Mutating a nanobody against the bacterial sulfurtransferase TusA

Target sequence: MSGEQKQVNRELDVRGAKCPMPIVRARQEVQRMAVGEVLRVVATDPGSVNDFKGWVQTAKNVELVKQEETIDANGQRLYIHYLRRIA

Starting nanobody, numbered sequentially along the chain: EVQVVESGGGLVQPGGSLRLSCAASGFSSDVVYNNIAWYRQAPGNQHERVAIIFNSGNAHYPDSVKGRFTISRDNAKNTGYLQMNSLKSEDTAVYYCAREVFLRSSPNWYEYWGQGTQVTVSS

Folding the sequences together gives this model.
Amino acid sequence: MSGEQKQVNRELDVRGAKCPMPIVRARQEVQRMAVGEVLRVVATDPGSVNDFKGWVQTAKNVELVKQEETIDANGQRLYIHYLRRIA
Amino acid sequence: EVQVVESGGGLVQPGGSLRLSCAASGFSSDVVYNNIAWYRQAPGNQHERVAIIFNSGNAHYPDSVKGRFTISRDNAKNTGYLQMNSLKSEDTAVYYCAREVFLRSSPNWYEYWGQGTQVTVSS
């Protein structure tokens, strides 16, 4: 049985923002999501990787699905965080 | 090939209990996140999600079944369970298991469905 492909429910662009602003923006966005929805966060701050890991360890309403690193068309390194609202 | 197979449906009297199982196989090693959700559909109605258990083990239920249904998972067996207690005639439906997975190599996620199992609550 082949799976049905789905797209993430929301995207949040926080490129250029530094600690703690990527977390602040993501927390605000998660509060607007329905339980089960997925948020894709695009950041340039390398510190965001550990910040999101730390945040979801204490948060009761969100979990971290995965994290990615990639490079955009201009050579800028991106850190991508996928979050799912769970409560 | 991914397979999702429900079992455990049947006929039960009001107030009774049933335990549904959702066995899955064939996921690639590229899967990094796997949810289990149960949906139901009665004739003439849209699908209703009645339980979801996230990759973390946290669960969520709508008010219509909260306190009566409990979802759980056994990751070693790739199997999810829905314990349904205090069943009512309104719970009569085909119950479907869905697996939502994220791959390491894709920005999208995939949803795999079983074929459904009938639950009938009737005196």

All structures and binding effects here are computed predictions, not measurements.

1. Problem: Binder N55, in CDR2, only grazes target E63. What does N55→R do? Solution: Predicted affinity rises, and the mutation joins the running best. Arginine hydrogen-bonds to the backbone of target L64 and V65. Its length probably lets it reach this strand, though the bonds may not be what drives the gain.

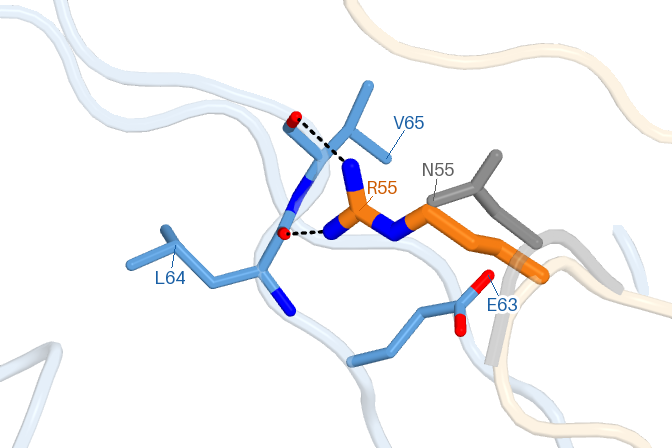
N55→R beside target E63, L64 and V65, with the old side chain gray, the new one orange and target residues blue. Each close-up shows one of several predicted models, with close polar atoms joined by dashes; the discussion ignores those that don't recur across predictions.

2. Problem: Binder Y33, in CDR1, lies against target E63, V65 and R84, hydrogen-bonding to E63 and R84. How does Y33→R fare? Solution: Predicted affinity falls sharply, so tyrosine stays. No reliable bound arrangement emerges. A flexible cation near target R84 may be a poor substitute for the ring.

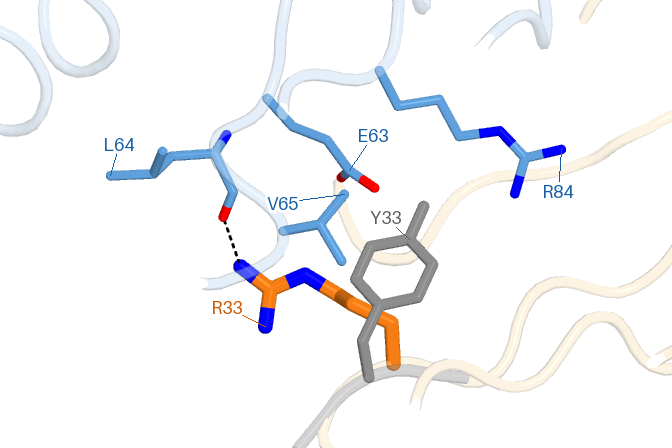
Y33→R with target E63, L64, V65 and R84.

3. Problem: Binder F54, in CDR2, nestles among target V35, G36, R84 and I86. What follows from F54→A? Solution: A large fall in predicted affinity rules it out. The nanobody can no longer be placed with confidence, plausibly because a methyl group cannot cover this largely nonpolar patch.

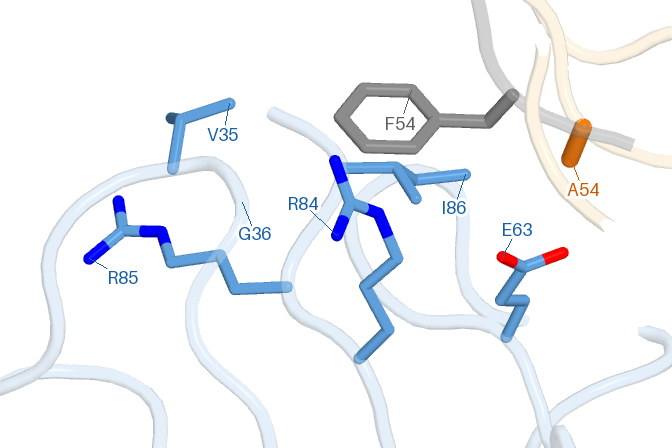
F54→A with target V35, G36, E63, R84, R85 and I86.

4. Problem: Y33→F removes the hydroxyl from the binder's CDR1 ring that meets target E63, V65 and R84. What happens? Solution: Predicted affinity falls steeply, and Y33 remains. Phenylalanine holds no lasting target contact, and binder V32, R55 and S56 lose contacts too. The hydroxyl's hydrogen bonds probably seat the ring.

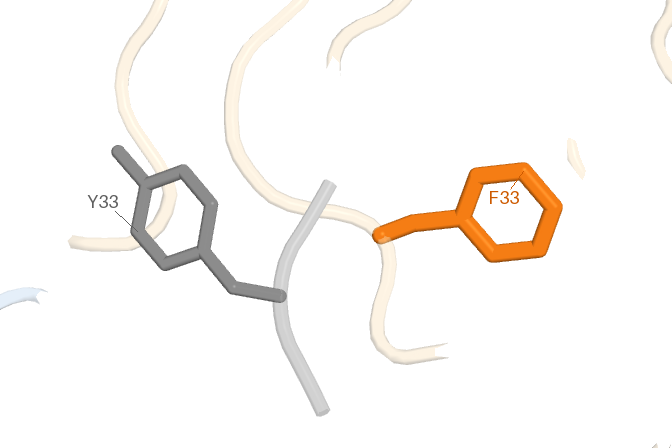
Y33→F, with the old binder overlaid on the new pose and no target residue near enough to draw.

5. Problem: Binder V32, in CDR1, rests against target K66. What is the effect of V32→Y? Solution: Predicted affinity falls, so valine is kept. Tyrosine still meets K66, but binder Y33 stops pressing on target R84, and binder E1 and R55 lose hydrogen bonds to target M1 and V65, respectively. The added bulk may shift the fit.

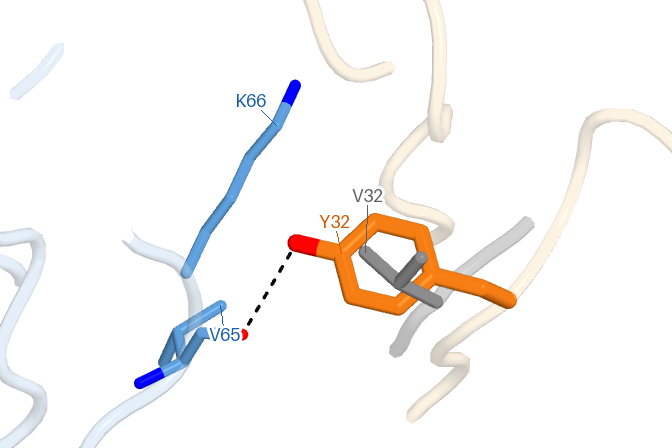
V32→Y with target V65 and K66.

6. Problem: Binder N35, in CDR1, brushes target R84. What comes of N35→S? Solution: Predicted affinity rises, and S35 joins R55 in the running best. Serine hydrogen-bonds to R84, while binder E1 loses its bond to the target's M1 backbone. The shorter side chain seems to position its oxygen better for the arginine.

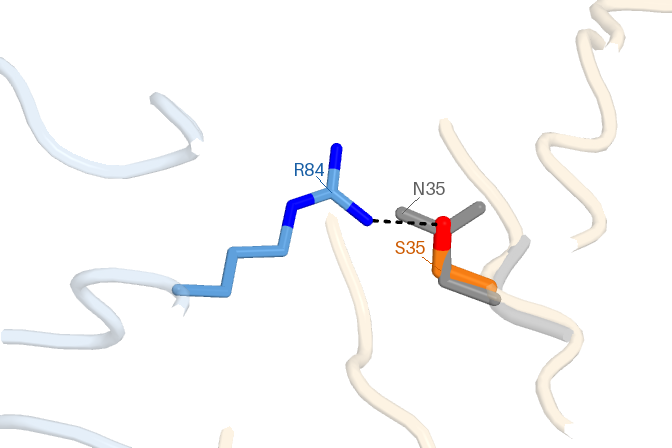
N35→S with target R84.

7. Problem: Binder E100, in CDR3, forms a salt bridge with target R84. How does E100→Y compare? Solution: Predicted affinity falls far below that of the running best, which keeps glutamate. Tyrosine hydrogen-bonds to R84 and leans on target V65, and binder F102 reaches target K66. These contacts apparently cannot replace the charge pairing.

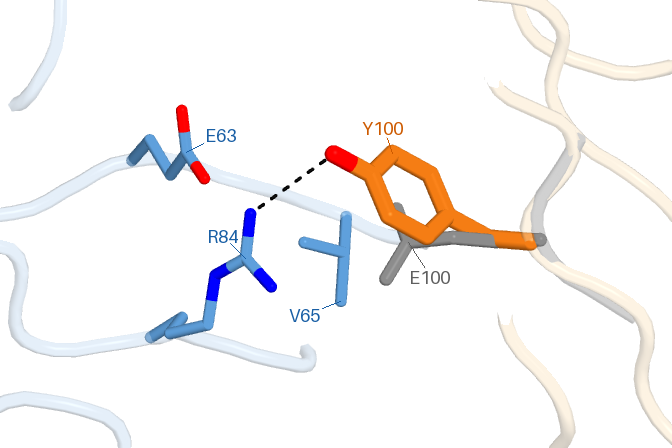
E100→Y with target E63, V65 and R84, the old binder overlaid on the new pose.

8. Problem: Binder A59, in CDR2, has no consistent contact with the target. What does A59→T do? Solution: Predicted affinity holds about level, and alanine stays. Threonine merely skims target I86, probably too lightly to matter.

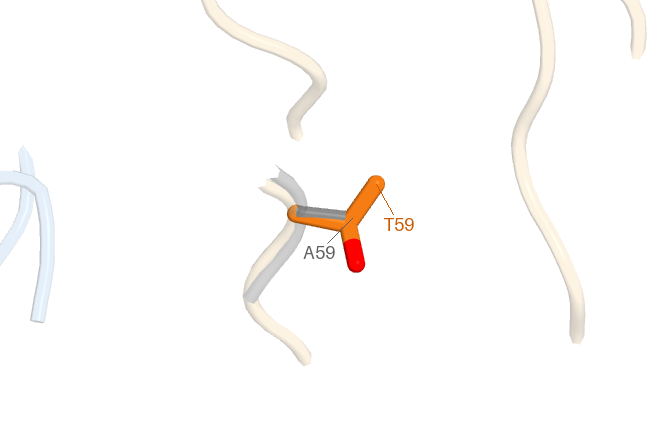
A59→T, with no target residue near enough to draw.

9. Problem: Binder R55, in CDR2, hydrogen-bonds to the backbone of target L64 and V65. What happens when R55→D reverses its charge? Solution: Predicted affinity hardly moves, and R55 is retained. Aspartate only grazes target E63, and binder S56 loses its backbone bond to that residue. Arginine's bonds thus appear dispensable, and the contacts do not explain why both residues fare better than asparagine.

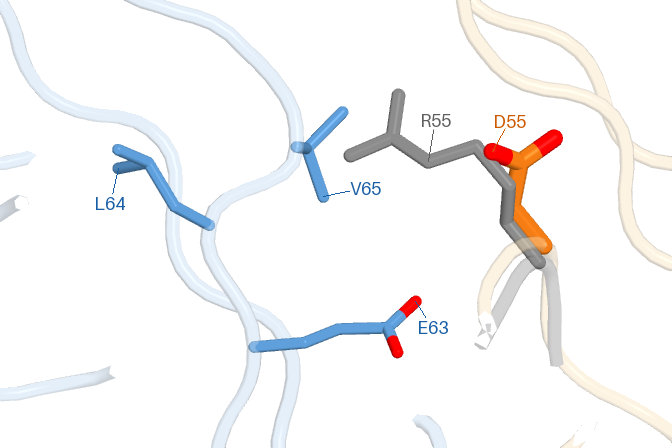
R55→D with target E63, L64 and V65.

10. Problem: Binder Y110, in CDR3, lies against target Q5. How does Y110→E fare? Solution: This round leaves predicted affinity about the same, so Y110 stays. Glutamate hydrogen-bonds to Q5, while binder W109 trades contact with target Q7 and V8 for R84. The gains and losses may cancel.

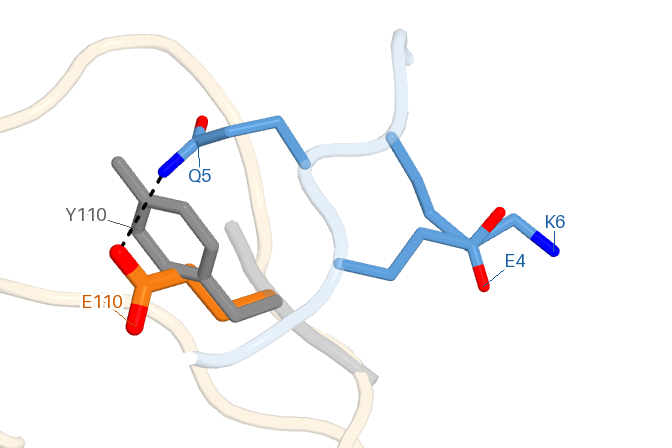
Y110→E with target E4, Q5 and K6.

11. Problem: Binder N58, in CDR2, sits against target I86. What follows from N58→V? Solution: With predicted affinity essentially unchanged, the mutation is set aside. Valine also touches I86, suggesting that a polar or nonpolar side chain of this size will serve.

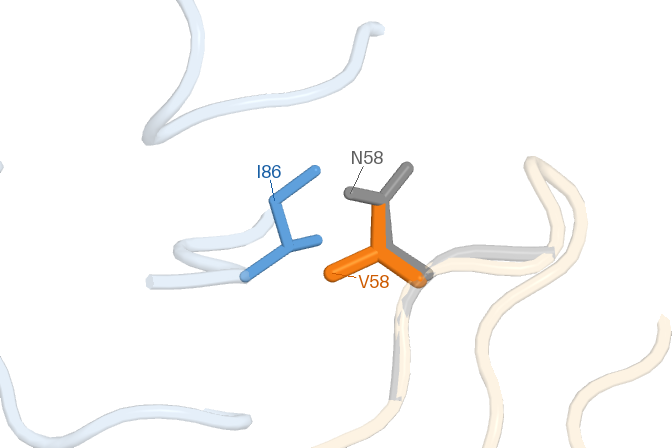
N58→V with target I86.

12. Problem: Binder Y33, in CDR1, now hydrogen-bonds to target E63 and lies against E63, V65 and R84. What does Y33→H do? Solution: Predicted affinity falls a long way, and tyrosine is kept. Histidine makes no stable contact, binder S35 loses its bond to R84, and binder F102 and N108 leave target V38 and Q5. The smaller ring probably cannot match tyrosine's reach.

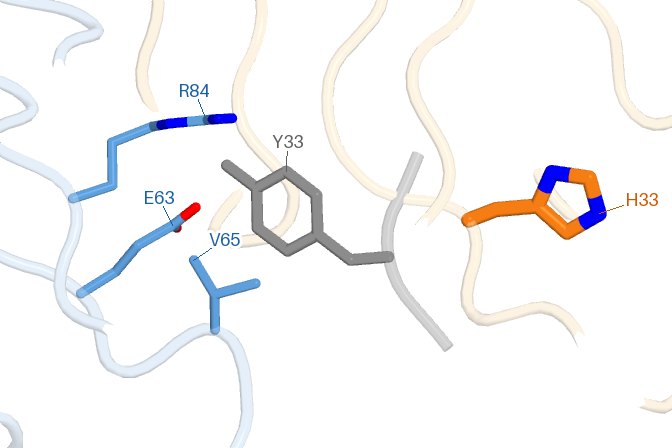
Y33→H with target E63, V65 and R84.

13. Problem: Binder L103, in CDR3, hydrogen-bonds through its backbone to target K66. What comes of L103→T? Solution: Little changes in predicted affinity, and leucine remains. Threonine keeps the bond, which presumably depends little on the side chain.

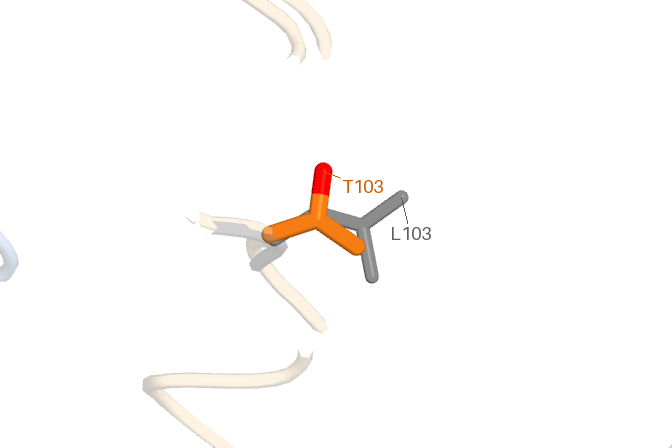
L103→T, with no target residue near enough to draw.

14. Problem: Binder F102, in CDR3, presses against target V38 and V65. What is the effect of F102→Y? Solution: Predicted affinity falls heavily, so the mutation is dropped. Tyrosine leaves V38, hydrogen-bonds to the V65 backbone and touches target K66. Binder W109 and Y110 gain contacts, but binder Y33 loses target E63 and V65. Accommodating the new hydroxyl may move the ring and unseat Y33.

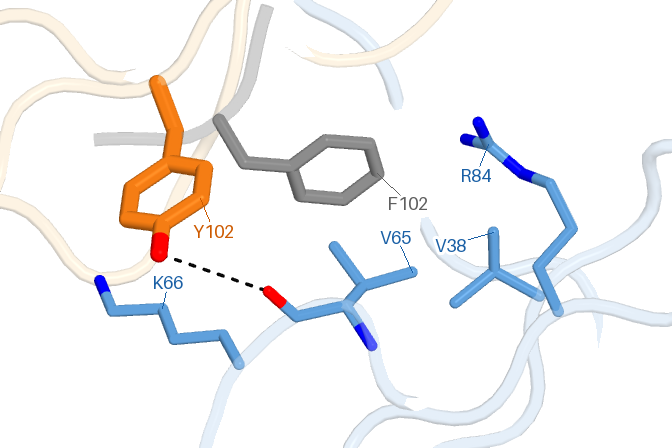
F102→Y with target V38, V65, K66 and R84.

15. Problem: Binder N108, in CDR3, rests on target Q5. How does N108→R compare? Solution: Predicted affinity stays roughly even, and the running best stands. Arginine still meets Q5, and binder Y110 gains contact with target E4. This loop of the target seems to tolerate varied neighbours.

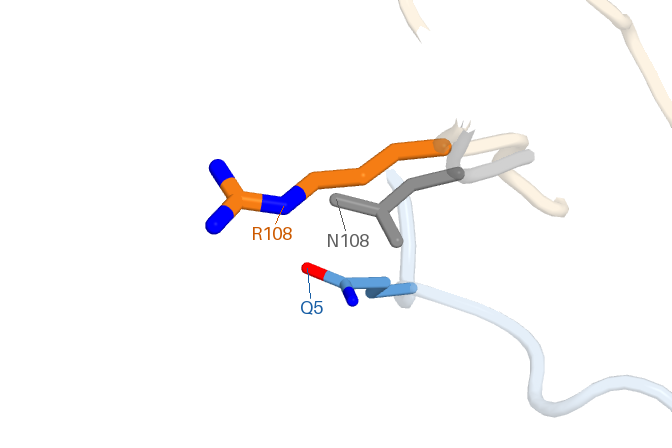
N108→R with target Q5.

16. Problem: F102→L replaces the binder's CDR3 ring against target V38 and V65 with a branched side chain. What happens? Solution: Predicted affinity falls, and phenylalanine stays. Leucine touches target V65 and K66 but misses V38, and binder W109 loses target Q7. Nonpolar character alone seems insufficient without a shape that spans the valines.

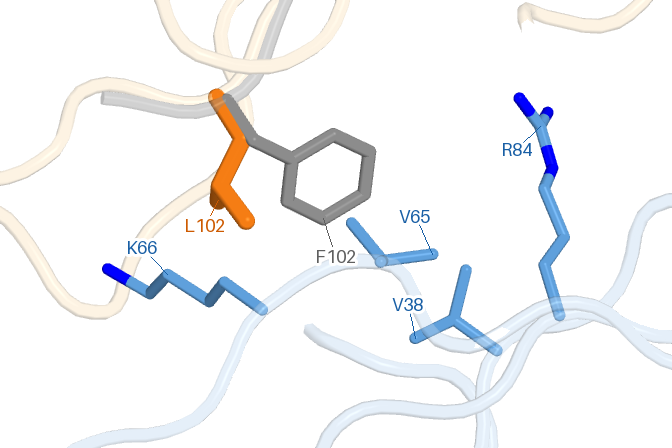
F102→L with target V38, V65, K66 and R84.

The best design overall carries N35→S and N55→R. Its predicted affinity is far above that of the starting nanobody, and its interface is modelled with confidence.

Final sequence: EVQVVESGGGLVQPGGSLRLSCAASGFSSDVVYNSIAWYRQAPGNQHERVAIIFRSGNAHYPDSVKGRFTISRDNAKNTGYLQMNSLKSEDTAVYYCAREVFLRSSPNWYEYWGQGTQVTVSS

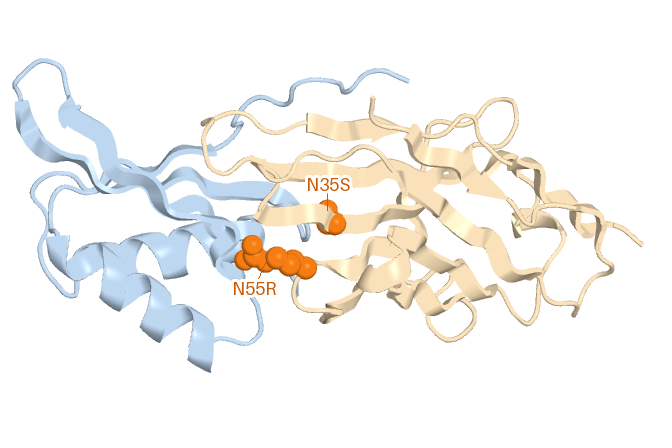
The whole final complex, with the target pale blue, the binder pale orange and the side chains changed by N35→S and N55→R as orange spheres.

The predictions favor a binder that surrounds target R84 and covers the neighbouring E63–K66 strand. Binder position 33 needs tyrosine, with both its ring and its hydroxyl. Position 100 favors an acid to pair with R84, and position 35 a small hydrogen-bonding serine. Phenylalanine suits binder position 54, against target V35 and I86, and position 102, across target V38 and V65. At binder position 55, arginine and aspartate do about equally well.

Binder W109 and E111 hold the target's N-terminal loop through backbone hydrogen bonds, though neither is tested by mutation. Binder positions 58, 59, 103, 108 and 110 accept the substitutions tried without clear benefit. For predicted affinity, avoid replacing the binder's Y33, trimming F54 to alanine, exchanging the charge of E100 for a neutral ring, placing a bulky ring at 32, or giving F102 a hydroxyl or a smaller side chain.